# Edits to a minibinder against a DUF3592 domain-containing protein

The target was a DUF3592 domain-containing protein from Roseivirga.

Target sequence: MSKKNVKREKLYLIVIVLFLIGYPTWKYFLKTQKKDYTVGEITGYFTPVRLGTSAVFLYSVNGIEYEGTLSLKSFELKPEVGMMYIVEYAERNDGKYGEIRPDLRLREKVNEIPKSGWDELPANLKFYSN

Starting binder sequence: LIALIIDYFYYYKDYRETRYWIREQRQPLAQARRQGPAGAERVRRYSRNLRRNQRHLRQLERRLRQLARQIRRALRRALQ

The predicted pose of the binder on its target:
């Protein structure tokens, strides 16, 4: 009885310690990943059951088109179809899992977008201030 | 019974929102069509999303009808 409780306590402590080490290590790895940027366009909306409405955006990397979503609540102003935003993705993912930046809405069409994206946002890009 | 009624209202809310966004997307799609070949890629992209929402709307309608039948059956049992 006492030995079983001590073994369970040791097991719980081992799990907690592994989580305390593993979680920060994983978060640090994600933080240090090199990022690339491209332009995405709002192409529509979708309302999953009980999850509220999300804006749907499309972007392309190396000839492959990707789709992402972001809740309308994450935008300060309602995104409309045709609006363009910066999409950020980890370089190692090669375009997959891009995250739209609702704070980085482009004021005008970007003429030259590299197929592999930018490793830094060009200084000549113009954004809405809201 | 109460759980069924609550589920019905959640699906009905999603149905109305999906219907609203389908209506909101028709003007941008029509504008893209008026641009001719220059708007062809936008027509493809916007149409794909519109068709997905129309399918979703039909799925929500089916689920609402199913829930309505379940609620009706539960009410008949309670009133016997």
């Amino acid at each position: 009885m006492s030995k079983k409780n001590v073994k369970r306590e040791k097991l719980y402590l081992i799990v907690i310690v592994l989580f305390l080490i593993g979680y920060p290590t994983w978060k640090y790895f994600l933080k240090t990943q090199k990022k690339d940027y491209t332009v995405g366009e709002i192409t529509g909306y979708f309302t999953p059951v009980r999850l509220g409405t999300s804006a749907v955006f499309l972007y392309s990397v190396n000839g492959i088109e990707y789709e992402g979503t972001l809740s309308l609540k994450s935008f300060e102003l309602k995104p409309e179809v045709g609006m363009m935003y910066i999409v950020e993705y980890a370089e190692r993912n090669d375009g997959k899992y891009g995250e739209i930046r609702p704070d980085l809405r482009l004021r005008e069409k970007v003429n030259e977008i590299p197929k592999s994206g930018w490793d830094e946002l060009p200084a000549n890009l113009k954004f809405y201030s809201n | 019974l109460i759980a069924l009624i609550i589920d019905y209202f959640y699906y009905y809310k999603d149905y109305r929102e999906t219907r609203y966004w389908i209506r909101e997307q028709r003007q941008p799609l029509a504008q893209a069509r008026r641009q001719g070949p220059a708007g062809a890629e936008r027509v493809r992209r916007y149409s794909r999303n519109l068709r997905r929402n129309q399918r979703h709307l039909r799925q929500l309608e089916r689920r609402l009808r199913q829930l309505a039948r379940q609620i009706r059956r539960a009410l008949r049992r309670a009133l016997q």

All structures and binding outcomes described here were predicted by computation, and none was measured experimentally.

## Binder helices along the target strands

The first variant introduced R23P into helix 1 of the starting binder, which served as the initial baseline. Binding after this edit was predicted to be stronger. Neither arginine nor proline at this position made a stable contact with the target, although the neighbouring binder residue E24 began to pack against target Y45. Proline restricts the backbone and can bend a helix, so it may have repositioned its neighbour, but the contacts offered little further explanation. R23P was carried forward into the new baseline.

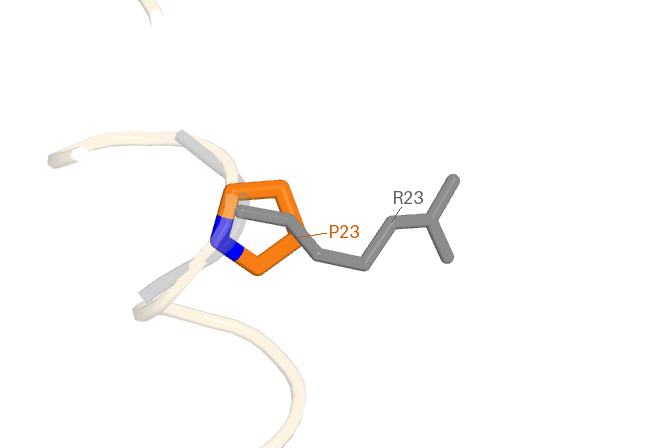
The R23P site, with no target residue near enough to draw; close-ups show the old side chain in gray, the new one in orange and target residues in blue. Here and below, any dashes link polar atoms that lie close in one sampled model; a bond that most other predictions lack is treated as absent in the text.

Following Y10E, E17M and R48Q, the binder was predicted to bind about as tightly as the baseline. In helix 1, E10 lay against target R50 as the tyrosine had, and M17 stayed on target T47 but lacked the glutamate's hydrogen bond to target T53. In helix 2, Q48 gave up the salt bridge to target E65 and only grazed target E67. These polar contacts appeared dispensable, although gains and losses among the edits could have cancelled. The baseline was unchanged.

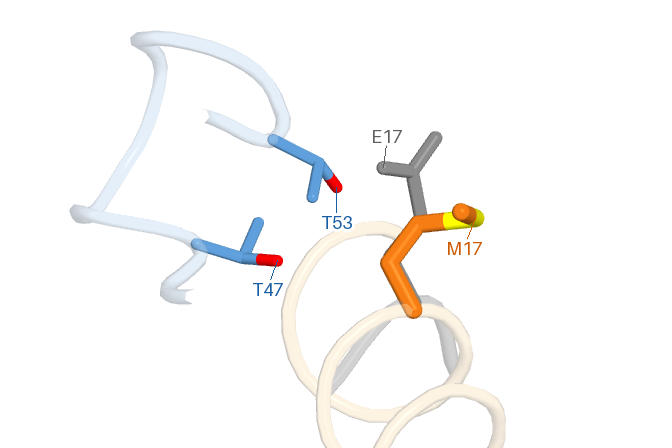
E17M with target T47 and T53.

For W21Q, E24N and R52K together, predicted affinity fell far below the baseline, and the variant was rejected. No reliable binding pose was obtained, so only the former contacts could be examined. Binder W21 had packed against target Y45, T53, L72 and K78 and hydrogen-bonded to T53, covering a surface that glutamine would be too small to match. Binder E24 had rested on target Y45 and paired with target K78, while binder R52 had rested on target F46 and paired with target E67. Removal of the indole ring was a plausible cause, but the edits were not separated.

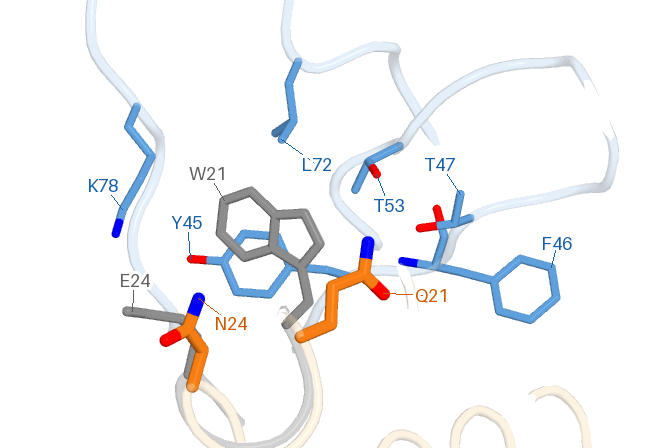
W21Q and E24N overlaid on the baseline pose, with target Y45, F46, T47, T53, L72 and K78.

Binding after E24R, R42Q and R48E was predicted to be much weaker. The complex could not be modelled with confidence, and the edits were dropped. Each had altered a salt bridge in the baseline: binder E24 with target K78, binder R42 with target E41, and binder R48 with target E65. E24R and R48E reversed charges and would have set like charges side by side. Such repulsion could explain why this combination fared worse than the one containing the neutral Q48, though no single edit could be blamed.

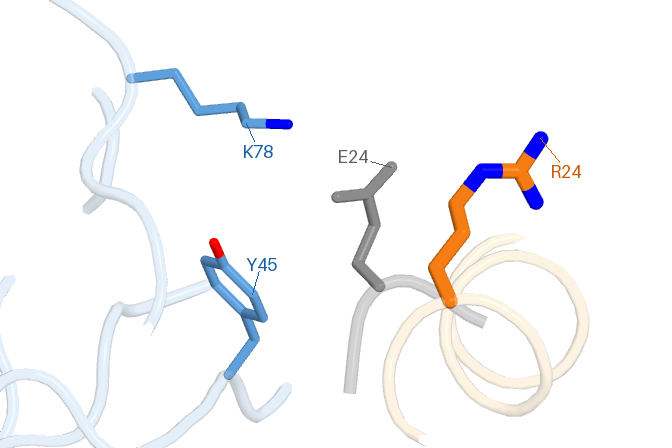
E24R overlaid on the baseline pose, with target Y45 and K78.

With E24D, R52A and N53L, the binder was expected to bind far less tightly and had no well-defined pose, so the baseline was kept. Aspartate preserved the charge at binder position 24 but had less reach toward target K78 and Y45. Alanine could reproduce neither the packing of binder R52 on target F46 nor its salt bridge to target E67. Leucine lacked the amide through which binder N53 had hydrogen-bonded to the backbone of target Y45. Any of these changes could have contributed.

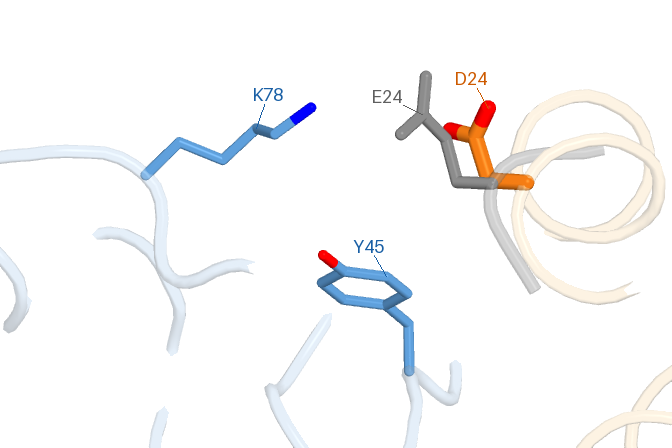
E24D overlaid on the baseline pose, with target Y45 and K78.

## Around target R50, V81 and T47

Y10D left predicted affinity at about the baseline level and was not adopted. The aspartate remained against target R50 and added a salt bridge to it. An acid suits an arginine partner, but exposed ion pairs compete with water, and this one may only have compensated for the loss of the tyrosine ring.

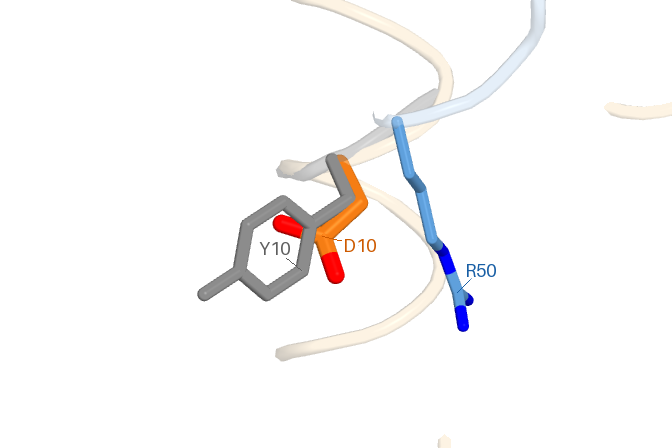
Y10D with target R50.

Binding after P28I was predicted to be far weaker, and the edit was discarded. Binder P28, in helix 1, had packed against target V81, whereas the isoleucine variant could not be placed reliably on the target. A hydrophobic residue would ordinarily suit a valine partner, so the result suggested that the larger, branched side chain did not fit the available space.

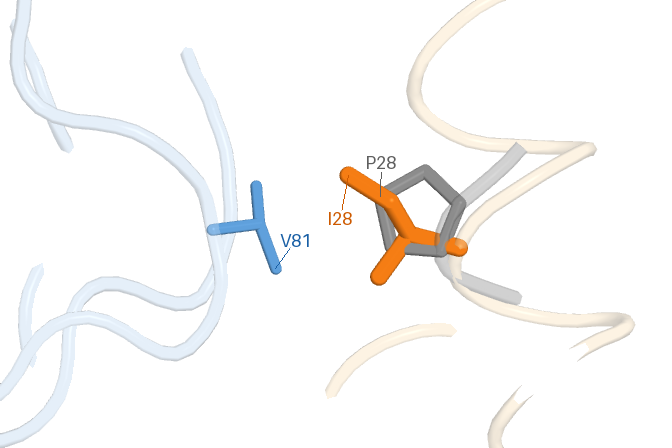
P28I with target V81.

Following D7W, the binder was predicted to bind less tightly than the baseline, which was retained. The salt bridge from binder D7 to target R50 was replaced by packing of the tryptophan against the same arginine, and binder E24 lost its packing on target Y45. Aromatic rings can stack with arginine, but near this end of helix 1 the negative charge appeared to be the better match.

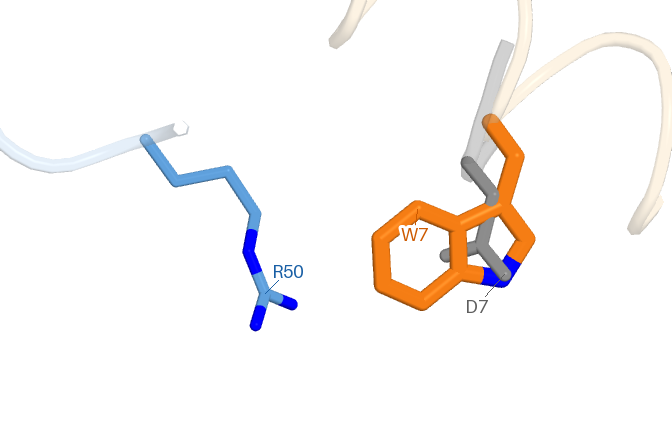
D7W with target R50.

Predicted affinity was essentially retained with E17N, and the baseline stayed as it was. The asparagine kept the contact with target T47 but not the hydrogen bond to target T53. Elsewhere, binder Q25 gained a hydrogen bond to the backbone of target Y45, while binder W21 lost its hydrogen bond to target T53 and binder E24 its packing on target Y45. As with the earlier methionine, contact with the threonine at target position 47 seemed sufficient without a charge.

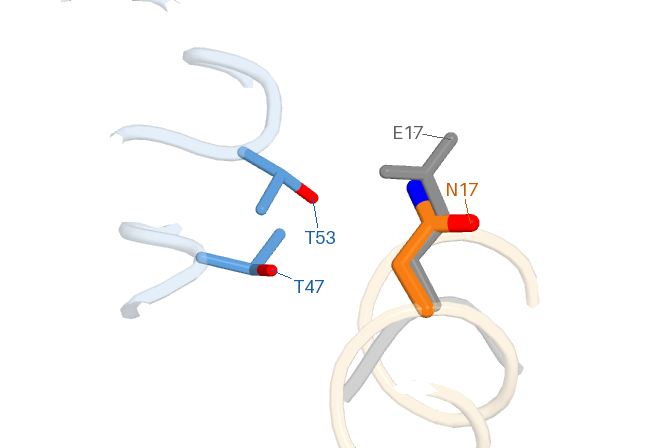
E17N with target T47 and T53.

Binding after the helix 2 edits Y46W, N49S and N53L was predicted to be much weaker. No dependable pose emerged, and none of the edits was kept. Binder Y46 had hydrogen-bonded to target E41 and packed against target T43 and V81. Binder N49 had lain over target G44, and both it and binder N53 had hydrogen-bonded to the backbone of target Y45. Asparagine amides are well suited to the exposed backbone of a strand, which serine might not reach and a leucine side chain cannot hydrogen-bond to. Tryptophan also added bulk and removed the tyrosine hydroxyl, so the cause remained unresolved.

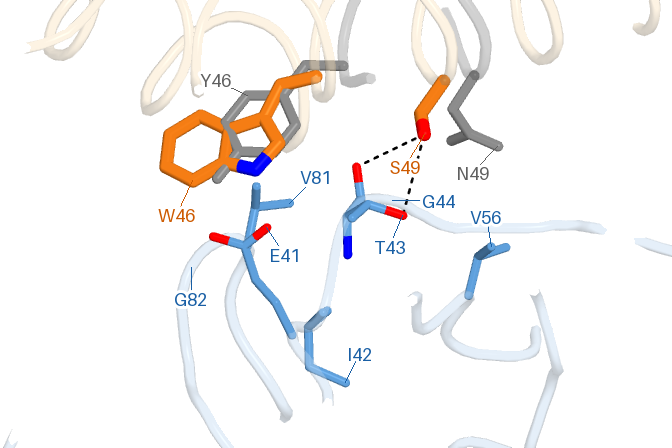
Y46W and N49S with target E41, I42, T43, G44, V56, V81 and G82.

Following D14S in helix 1, the binder was predicted to bind the target more tightly. Both side chains packed against target V49, but the aspartate had hydrogen-bonded to the backbone of target R50, whereas the serine bonded to the backbone of target T47. A small, neutral hydroxyl may have fitted this loop better and cost less to remove from water than a carboxylate. Binder Q25 also gained a hydrogen bond to the backbone of target Y45, while the bond from binder W21 to target T53 and the packing of binder E24 on target Y45 disappeared. The same distant shifts had accompanied E17N without benefit, which pointed to a local effect of the serine. D14S joined R23P in the baseline.

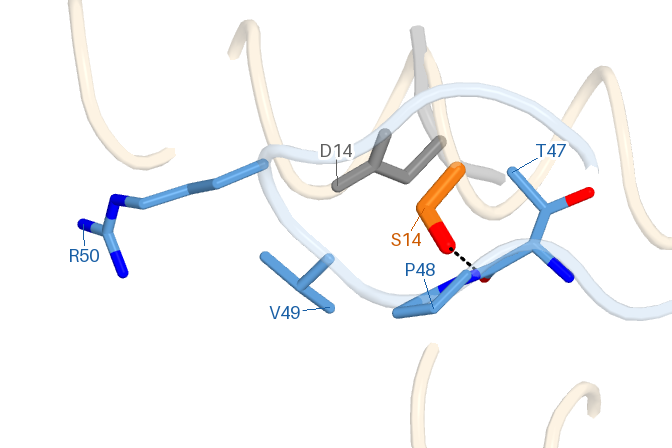
D14S with target T47, P48, V49 and R50.

## Target V81, the acidic patch and the binder's outer positions

With P28A, predicted affinity stayed close to the baseline, and the edit was not taken up. Alanine packed against target V81 as proline had. Binder E24 gained packing and a hydrogen bond with target Y45, and binder R42 packed against target E41, without a net benefit. Set beside P28I, this suggested that position 28 depended on small size more than on the proline ring itself.

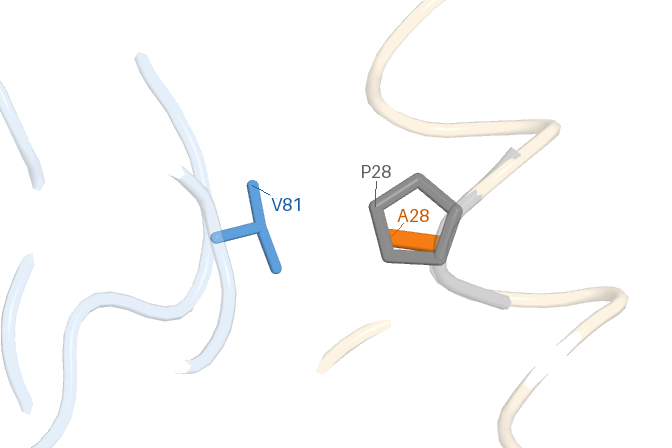
P28A with target V81.

Binding after S14D, P28F and R45F was predicted to be far weaker. The variant lacked a credible pose and was set aside. S14D undid the serine that had bonded to the backbone of target T47, and P28F introduced a large ring where proline had met target V81. R45F removed a helix 2 arginine that had formed salt bridges with target E41 and E65 and packed against target T43 and L58. Crowding at position 28 would be consistent with the isoleucine result, but all three edits may have contributed.

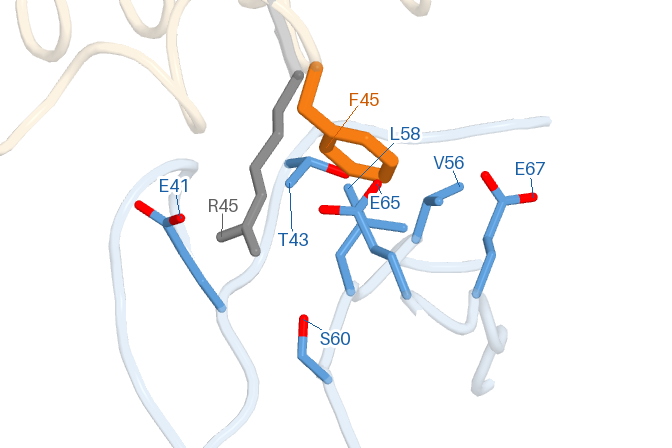
R45F overlaid on the baseline pose, with target E41, T43, V56, L58, S60, E65 and E67.

Following R26E, P28A and V43A, the binder was expected to bind about as tightly as the baseline, which remained in place. Binder positions 26 and 43 made no persistent target contact before or after editing. A28 again packed against target V81, and binder E24 again gained packing and a hydrogen bond with target Y45. The variant thus resembled P28A alone.

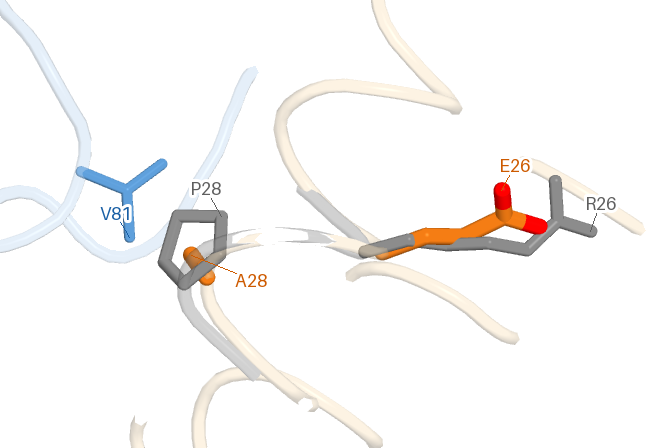
P28A and R26E with target V81.

Predicted affinity was about the same with Q54E, and the edit was not carried forward. Neither side chain at this helix 2 position engaged the target consistently, so the added negative charge presumably had no partner to attract or repel.

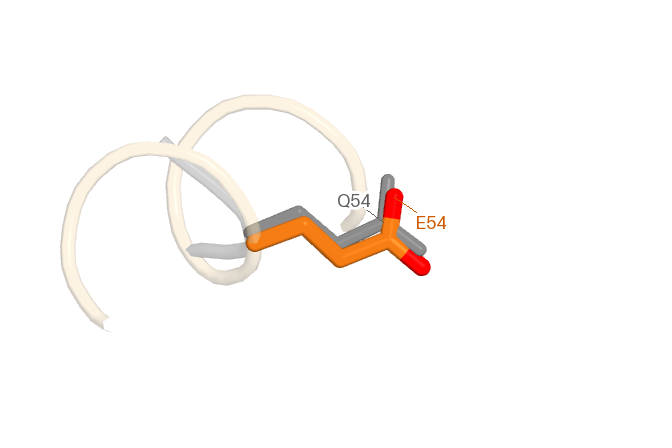
The Q54E site, with no target residue near enough to draw.

Binding after R45K was predicted to be much weaker, with no trustworthy pose, and the arginine was kept. Lysine preserved the positive charge, so charge alone evidently did not suffice. The broad, planar guanidinium group of arginine can donate hydrogen bonds in several directions. This probably allowed binder R45 to span target E41 and E65 while lying against target T43 and L58, an arrangement that the compact amine of lysine would struggle to reproduce.

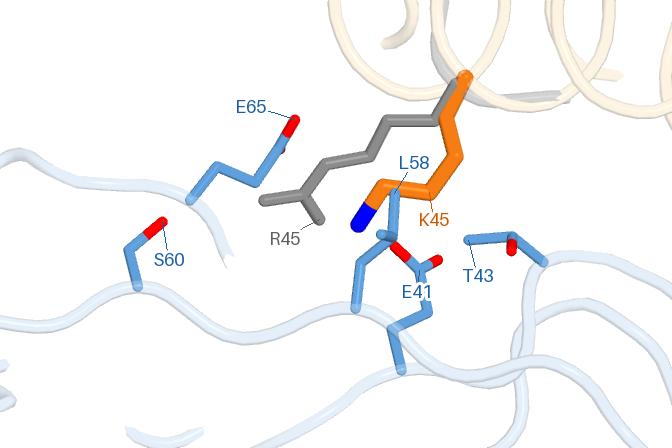
R45K overlaid on the baseline pose, with target E41, T43, L58, S60 and E65.

Following A78L, the binder was predicted to bind much as the baseline did, and the edit was not adopted. Near the end of helix 2, neither alanine nor leucine made lasting contact with the target, so the extra hydrophobic surface apparently added nothing to the interface.

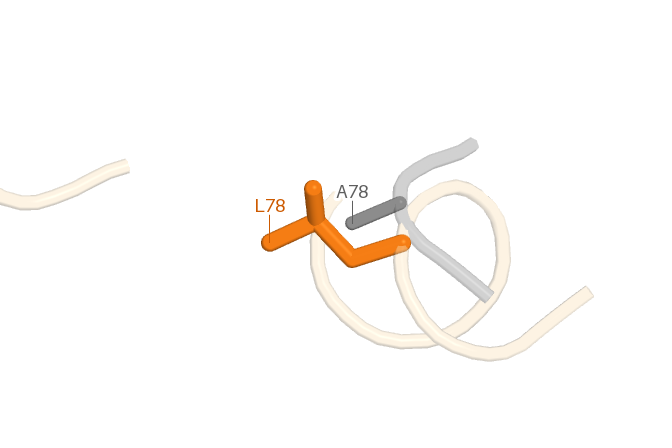
The A78L site, with no target residue near enough to draw.

R45F on its own reduced predicted affinity relative to the baseline and was rejected. The phenylalanine packed against target L58 and E65, but the salt bridges to target E41 and E65 and the contact with target T43 were lost. Binder W21 regained its hydrogen bond to target T53. The decline was smaller than with lysine, suggesting that a flat side chain could preserve part of the packing, while arginine supplied both shape and charge. It was also smaller than when R45F accompanied S14D and P28F, which implicated one or both of those edits in the earlier loss.

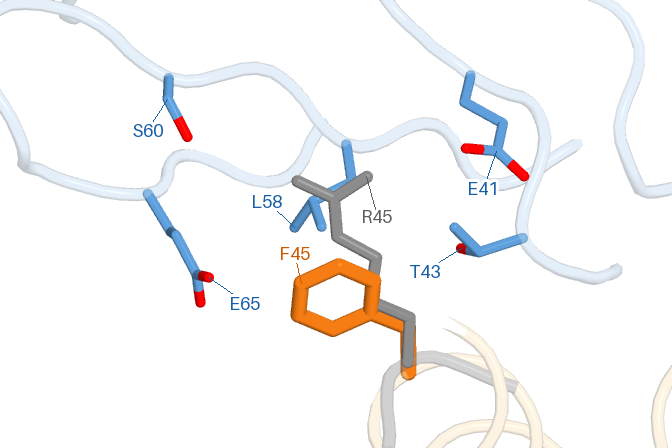
R45F with target E41, T43, L58, S60 and E65.

## Helix 1 from target R50 to Y45

Binding after Y10D, E17D and Q25I was predicted to be stronger than the baseline, and all three edits were carried forward. Binder D10 lay against target R50 and added a salt bridge to it, while binder D17 kept the contact with target T47 but lost the hydrogen bond to target T53. Binder I25 packed against target Y45, giving up the glutamine's contact with target G44 and its hydrogen bond to the Y45 backbone. In addition, binder E24 packed against target Y45 and binder N49 against target T43. Hydrophobic contact between isoleucine and the tyrosine was a plausible source of the gain, since Y10D alone and other replacements of E17 had made little difference on an earlier baseline. Q25I was not tested alone, however, so the improvement could be assigned only to the combination.

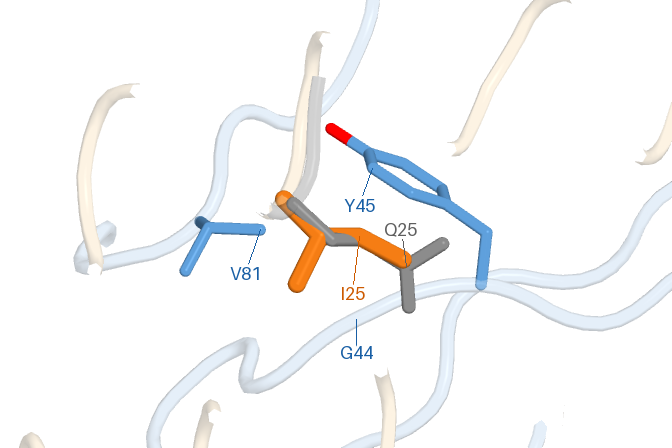
Q25I with target G44, Y45 and V81.

## The assembled interface

The best design overall carried Y10D, D14S, E17D, R23P and Q25I, all in helix 1. It was predicted to bind far more strongly than the starting binder, and its interface was modelled with confidence.

Final binder sequence: LIALIIDYFDYYKSYRDTRYWIPEIRQPLAQARRQGPAGAERVRRYSRNLRRNQRHLRQLERRLRQLARQIRRALRRALQ

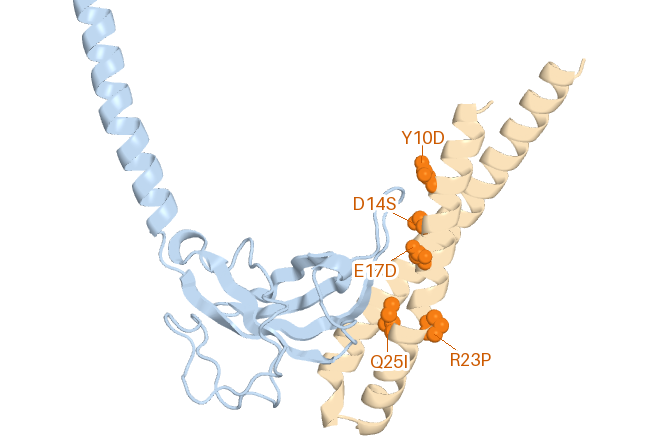
The whole final complex, with the target in pale blue, the binder in pale orange and the side chains that differ from the start as orange spheres.

Along helix 1, the predictions favored an acid at binder position 7 to pair with target R50 and a small, neutral hydrogen-bonding residue at 14 for the backbone of target T47. Binder positions 10 and 17 accepted varied side chains. The favored design placed the large aromatic W21 against target Y45, T53, L72 and K78, with binder E24 paired to target K78 and binder I25 against target Y45, although these positions were only edited in combinations. Position 28 called for a small residue, proline or alanine, against target V81. Proline at 23 was favored despite making no steady contact.

Along helix 2, the clearest predicted preference was for arginine at binder position 45, between target E41 and E65 and over target T43 and L58. Combined edits also supported keeping binder Y46 against target E41, T43 and V81, binder N49 and N53 on the backbone of target Y45, and binder R52 against target F46 and E67. The predictions disfavored bulk at position 28, lysine or phenylalanine at 45, tryptophan at 7, and a combination that set like charges against target K78 and E65.